Nanobody mutations at a helix and strand of Arabidopsis LPXK

A phenylalanine sits on a helix of LPXK, the probable mitochondrial tetraacyldisaccharide 4'-kinase of Arabidopsis thaliana. With its helical neighbours and a nearby strand, it forms the site where this nanobody is modelled. All structures and binding effects described here are computed, and only experiments could confirm them.

Target sequence: IASSLYGVALQIRRSLYRYSLLQKHRLPVPVISVGNLSWGGNGKTPMVEYISQFLVDSGLTPLILTRGYAGGDEVKMLERHLRGGPVKIGVGANRAATAALFLDKYGCVDSSSLRSFFDLHERAQVWTISEKIGCIILDDGMQHWSLSRDLEIVMLNGLNPWGNGHLMPHGPLREPLLALERADVAVVHHVDLITKQSLRDIENMIQGFKKSIPIFYSKMVPKYLFDVKNARSHVALEALRCASVLCVSAIGSADAFVKSIEMTGAHYVDRLDFSDHHLFEAEDVETMSRRAKGLEHKSNCKPIIVVTEKDYDRDPEILKCLDSYTVLVLCSELQITPILETDVDSFNYTLMKALAAKFYVSS

Starting nanobody: QVQLVESGGGVVQPGRSLRLSCAASGFTFSEYAMAWYRQAPGKQRELVAFISSGGRDTNYADSVKGRFTISRDNSKNTMYLQMNSLKPEDTAVYYCARVKIWEVSGKFRAFDYWGQGTQVTVSS

Structure prediction before any mutation:
Amino acid sequence: IASSLYGVALQIRRSLYRYSLLQKHRLPVPVISVGNLSWGGNGKTPMVEYISQFLVDSGLTPLILTRGYAGGDEVKMLERHLRGGPVKIGVGANRAATAALFLDKYGCVDSSSLRSFFDLHERAQVWTISEKIGCIILDDGMQHWSLSRDLEIVMLNGLNPWGNGHLMPHGPLREPLLALERADVAVVHHVDLITKQSLRDIENMIQGFKKSIPIFYSKMVPKYLFDVKNARSHVALEALRCASVLCVSAIGSADAFVKSIEMTGAHYVDRLDFSDHHLFEAEDVETMSRRAKGLEHKSNCKPIIVVTEKDYDRDPEILKCLDSYTVLVLCSELQITPILETDVDSFNYTLMKALAAKFYVSS
Amino acid sequence: QVQLVESGGGVVQPGRSLRLSCAASGFTFSEYAMAWYRQAPGKQRELVAFISSGGRDTNYADSVKGRFTISRDNSKNTMYLQMNSLKPEDTAVYYCARVKIWEVSGKFRAFDYWGQGTQVTVSS
């Protein structure tokens, strides 16, 4: 494992926190971290959105904290999905400083009100909490050690959970797998796209590092499409059945996207993959048009071009330049399931139980 | 030391163009969002344009939309403001600013470093 300088730096940082030479900031509201051990396609952003919506529906106003450098593309999609609701989204390199500024601006729910909220919620009563911030969600928070968290959720890409097993830069791992010991909950994403044997292998590996960790499963469920020329449009997935489709994406999980389109019943599926985070330009639109025309001649029908939500949100206007073709945006939602059907306790209950424990544990 | 140095200002006729540059040093430029502000005599500073750290999220004041374009070159640690179709009301001192923290809704931004400014004068 040839990333030895990076590995040494991680060990030094870990030792500094372990021996209290660096201090973690504690915040006055519950803190949930959603993170991963490796780059790419693990469902982190959809999970942040899911938790945000669940908290809003439960009567708490969440603040999402994200990095300003890496999170720009996903932040646009989160904003579009959460627009009109009370969720706050703050961007800054220093998560503690960002939290402090937002808590000063919007206020935070006091400890007694949070305690009452969690007490009443367990009794299935409707509770309305003020517009003040009641919970913080750290987007991509696992490697941000300077903030204390009340719940560490680790997302794993079921299609490629460990990469090549090497730390960056030689592989996609951001930390050694031993870091799973810090996780309170593990979620295996894309479980609908892997075999049962692969899932068991992933579970065994996770439990090898932390035997009692709750493991949940997630998948992206396609729900509908909309036309880039009319973002309010709602096109049923059935429009892709028996169609010729050109999948265009610039994301880290292009294979998962293409597989999702293939499962809709499309007759012929072609793809045009760009590098992750690529911003489409006029030349790219011309390439898409040429590829679609080629597919049209091959299939004897006019293809539908399908893009991801992330690609749309990067630049909604550039895709409208494809005047000769229908361009649709695939909209999917995260679906979370427990390990066993008999476990009526959902991920939501596990989340709330973990957060409630903050107020009953001697500190 | 964080330094932000503006250049490219000058005197131009209405309808002409200018390109402002902001050279950044003393920090990892690619990790920070950046902005242009302006202040006309006797008026408050106003945001002109904002650009995210990767350059993919931009925002403009209504008074300059369609005429000004913000961009950045992270390999050269430089931010730009292309100002087209200049009007006399664009006359101001233009400041480069580093964004410390920002809200996605656009409701607020916090800045920690400012340049010295460069004068832009639009007159016949």

Residues are numbered sequentially along each chain, not by an antibody convention, which makes that phenylalanine F102. In the nanobody's CDR3 loop, I101, E103 and F108 lie against the helix, while W102 and V104 pair their backbones with the target's strand at V91 and I89. CDR2 meets a charged area around the target's D73 and K76. Each mutant is made from, and compared with, the best design so far, called the incumbent.

E103V ranks far worse than the starting design. The glutamate rests against the target's F102 and Y106 and hydrogen bonds to Y106. Valine is shorter and cannot make that bond, which may be why the mutant has no reliable placement on the target.

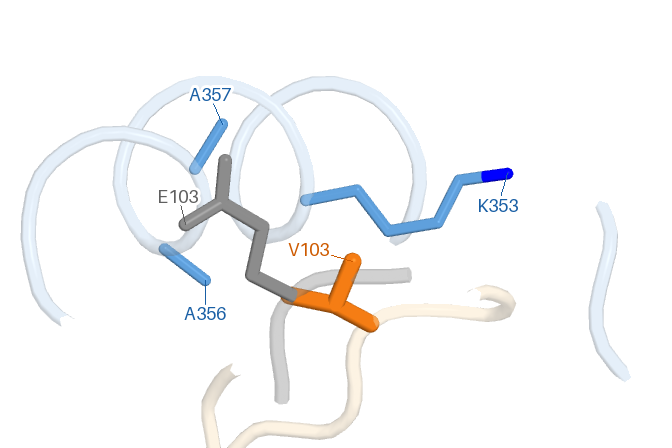
E103V with the old binder overlaid on the new pose, showing the old side chain in gray, the new one in orange and target residues K353, A356 and A357 in blue. Dashes in these pictures mark polar contacts in a single prediction; the description keeps to bonds found in a majority of the models.

With D57F, in CDR2, predicted affinity is higher. The aspartate touches the target's K76, whereas the phenylalanine spreads across V75, K76 and E79, although the nanobody's V104 loses touch with V75. Lysine and glutamate have hydrocarbon stems beneath their charged tips, so this surface probably suits a ring better than its charges suggest. The mutant becomes the incumbent.

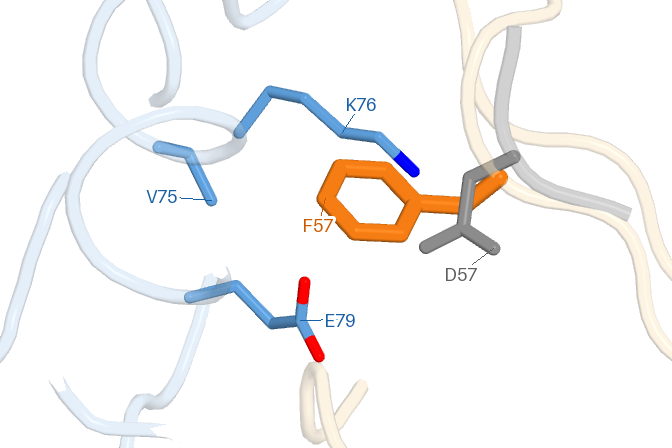
D57F beside target residues V75, K76 and E79, with the old binder overlaid on the new pose.

V104N is far inferior by the score. The valine nestles against the target's E79 and I89 while its backbone bonds to I89, but with asparagine no dependable complex emerges. Valine favors strand geometry and asparagine much less so, so both packing and backbone pairing may suffer.

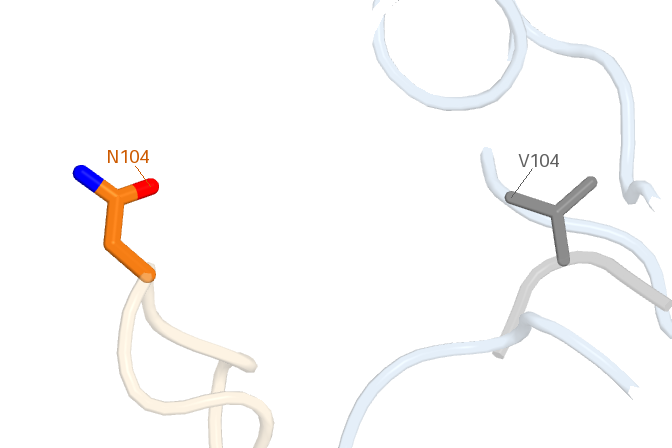
V104N with the old binder overlaid on the new pose and no target residue drawn.

Serine at the same position, V104S, ranks worse. It keeps the backbone bond and the contacts with the target's E79 and I89, and adds a hydrogen bond to E79, while the nanobody's F57 loses contact with that glutamate. The new bond apparently does not repay the loss of valine's nonpolar bulk.

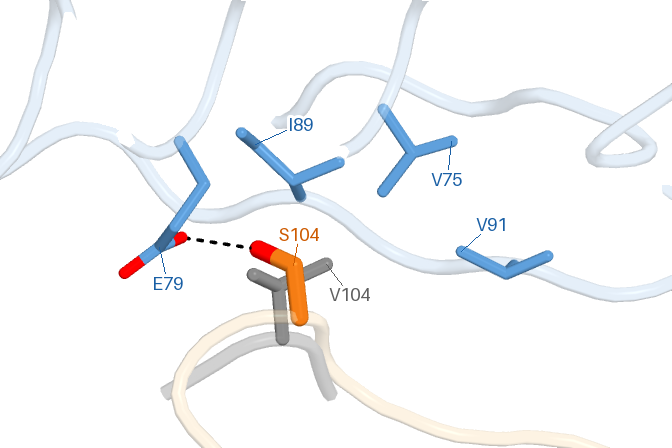
V104S among target residues V75, E79, I89 and V91.

Combining I101T with K107W lowers predicted affinity. Threonine hydrogen bonds to the target's T98 but gives up isoleucine's contacts with A97 and L101. The tryptophan bonds to the target's Y106, which the lysine only grazes, and the nanobody's R56 loses its salt bridge to the target's D73. Thinner packing on the helix is a plausible cause, though the two mutations cannot be judged separately.

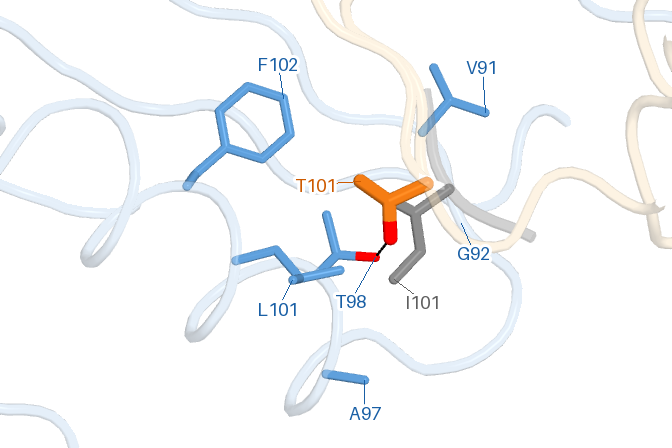
I101T with target residues including A97, T98, L101 and F102.

W102I ranks far worse. The tryptophan lies against the target's V91 and pairs with it backbone to backbone, and the isoleucine mutant cannot be placed with confidence. Isoleucine offers the same backbone atoms, so the large ring is probably what helps seat this stretch of CDR3.

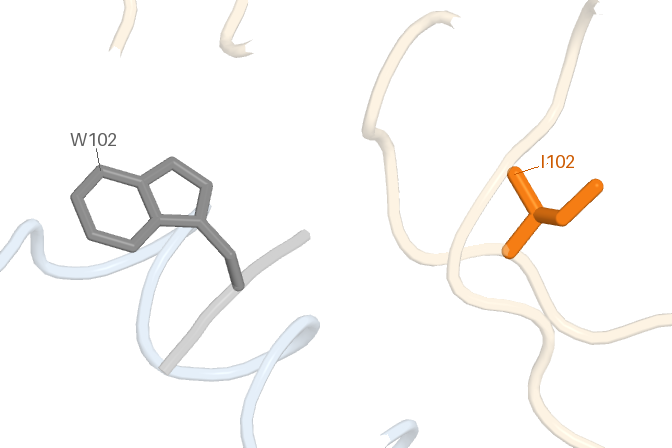
W102I with the old binder overlaid on the new pose and no target residue drawn.

I101F leaves predicted affinity about the same. The ring retains contact with the target's T98, L101 and F102, but not A97. Elsewhere, CDR1 gains contacts with the target's Y69 and A93, while the nanobody's F57 loses the target's V75 and E79. Gains and losses may cancel, and the incumbent keeps its isoleucine.

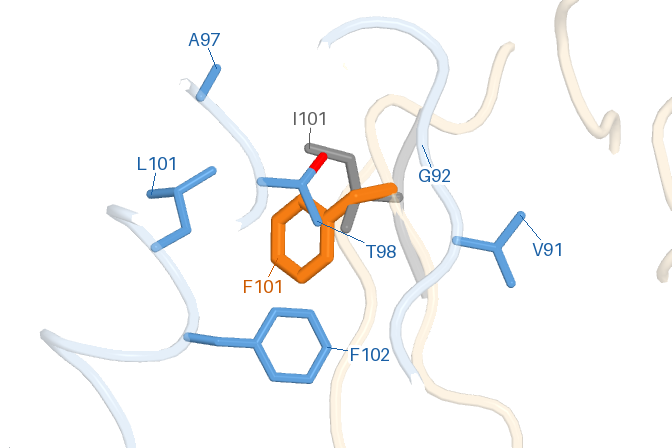
I101F with target residues including A97, T98, L101 and F102.

The pair I101V and F108Y is superior by the score. Valine still covers the target's T98, L101 and F102, letting go of A97, and tyrosine stays against F102 and K105, letting go of L101. The nanobody's K100 now reaches that leucine, and its Y32 meets the target's A93. The loop may settle more comfortably on the helix, but neither mutation can take the credit alone. Both join D57F in the incumbent.

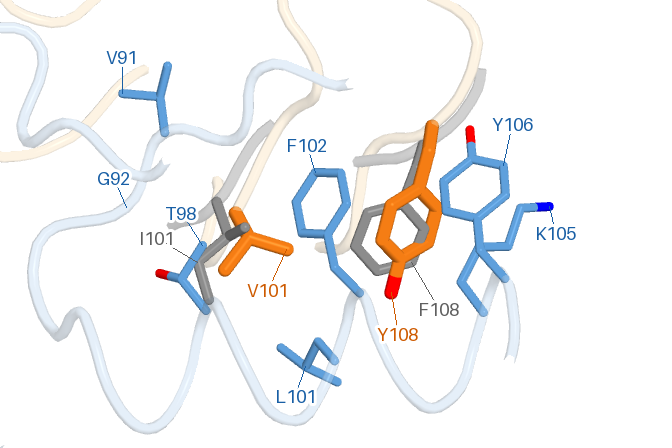
I101V and F108Y with target residues including T98, L101, F102 and K105.

Together, S53Y and R56N rank about level with the incumbent. Where serine only brushes a target loop, tyrosine hydrogen bonds to the backbone of its R67, Y69 and intervening G68. Asparagine keeps the backbone bond to the target's K76 but drops both arginine's salt bridge with D73 and its close approach to the positively charged R314. The nanobody's E31 also loses a salt bridge to the target's R67. These exchanges bring no clear gain, and neither mutation is kept.

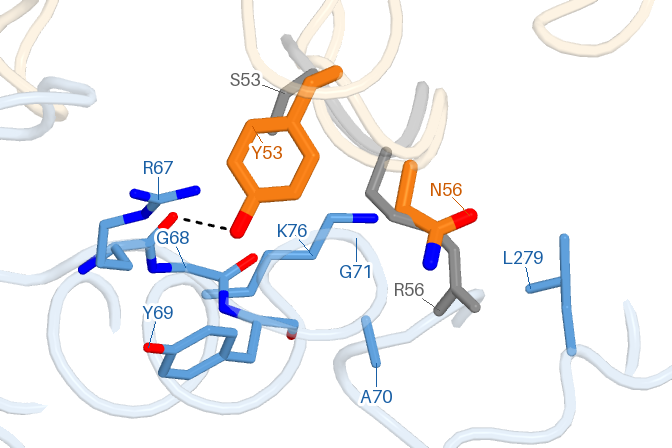
S53Y and R56N with target residues including R67, G68, Y69, G71 and K76.

Predicted affinity is lower for R56E with V104Y. Glutamate touches the target's K76 but lacks arginine's backbone bond to it and the salt bridge with D73. Tyrosine preserves the backbone pairing with the target's I89, while its side chain trades contact with I89 for V91. The ring may fit less well than valine, but either mutation could be responsible.

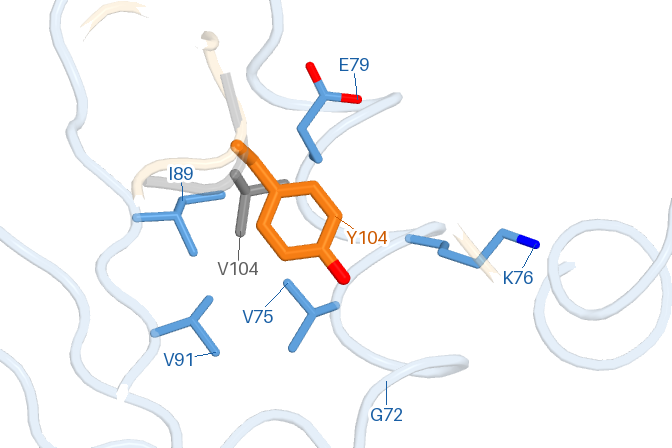
V104Y with target residues including V75, E79, I89 and V91.

The double mutant V101N and W102I is far inferior by the score. The incumbent's residues contact the target's helix and V91 respectively, and without them the binding pose is uncertain. W102I has a similar effect alone in an earlier incumbent, so this says little about the asparagine.

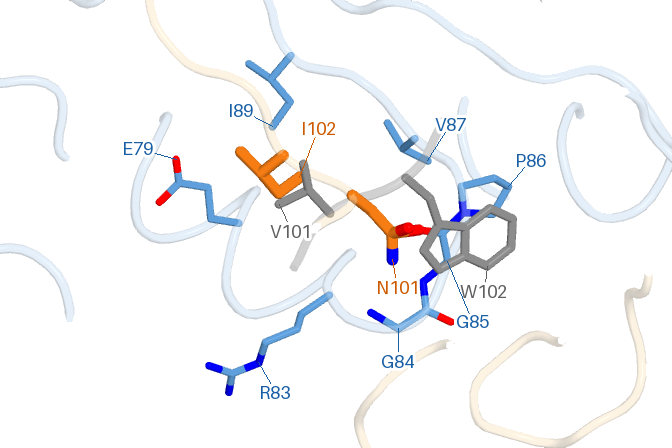
V101N and W102I near target residues including E79, R83, V87 and I89, with the old binder overlaid on the new pose.

R56D with A110V ranks better. Aspartate keeps the backbone bond to the target's K76, gives up the salt bridge with D73, and removes a positive charge from beside R314. The nanobody's Y108 also gains a hydrogen bond to the backbone of the target's L101. Relief of charge repulsion may help. Position 110 has no lasting target contact with either side chain, yet an indirect effect on CDR3 cannot be excluded. Both mutations enter the incumbent.

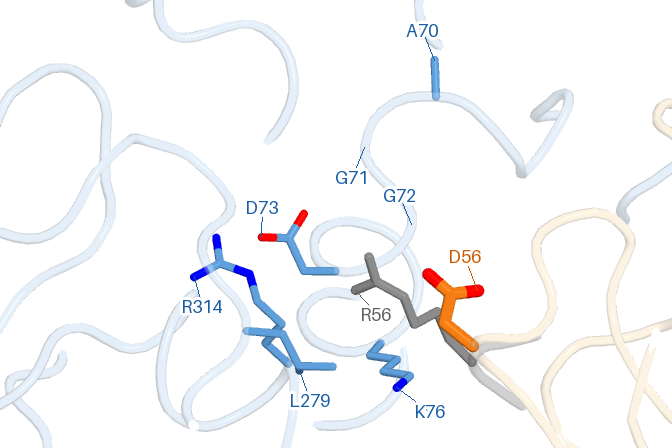
R56D with target residues including D73, K76, L279 and R314.

With V101Y, predicted affinity is much lower. Tyrosine keeps the target's T98 and L101 and reaches G92 and A97, but leaves F102. The nanobody's Y32 and K100 lose their packing, and its Y108 loses the bond to the helix backbone. Because phenylalanine is tolerated here in an earlier incumbent, size alone is an unlikely explanation. The added hydroxyl or the changed surroundings may matter.

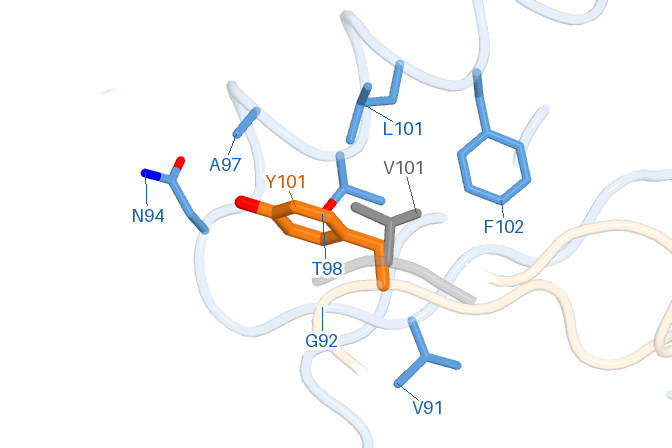
V101Y with target residues including G92, A97, T98, L101 and F102.

E103I ranks far worse. Isoleucine still lies against the target's F102 and Y106 and also touches K88, but the hydrogen bond to Y106 disappears, as does the one from the nanobody's Y108 to the helix backbone. Taken with E103V, this suggests that branched nonpolar side chains cannot replace glutamate's reach and polar tip.

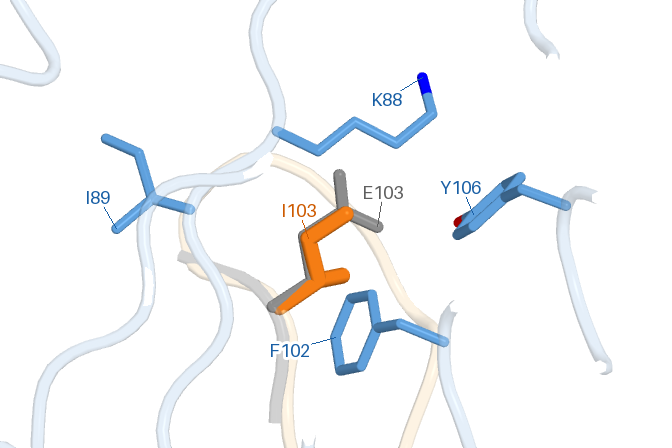
E103I with target residues K88, I89, F102 and Y106.

The best design overall carries R56D, D57F, I101V, F108Y and A110V. It ranks far better than the start, and its interface is predicted with confidence.

Final nanobody: QVQLVESGGGVVQPGRSLRLSCAASGFTFSEYAMAWYRQAPGKQRELVAFISSGGDFTNYADSVKGRFTISRDNSKNTMYLQMNSLKPEDTAVYYCARVKVWEVSGKYRVFDYWGQGTQVTVSS

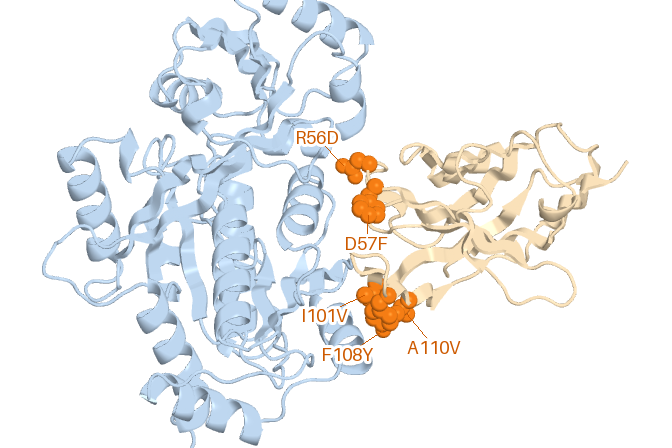
The whole final complex, with the target in pale blue, the nanobody in pale orange and side chains that differ from the start as orange spheres.

Against this target, the predictions favor a CDR3 that pairs with the strand at I89 and V91 while covering the helix around F102. On the nanobody, that means a large aromatic W102, an E103 able to hydrogen bond to the target's Y106, and a compact nonpolar V104. A nonpolar residue at 101 and an aromatic at 108 complete the helix contact, with valine and tyrosine favored as a pair. In CDR2, the predictions prefer phenylalanine at 57 against the target's K76, and aspartate at 56 when accompanied by valine at 110 in CDR3.

They disfavor isoleucine at binder position 102, valine or isoleucine at 103, small polar residues at 104 and tyrosine at 101. An added hydrogen bond that comes at the cost of nonpolar surface is generally not predicted to pay at this site.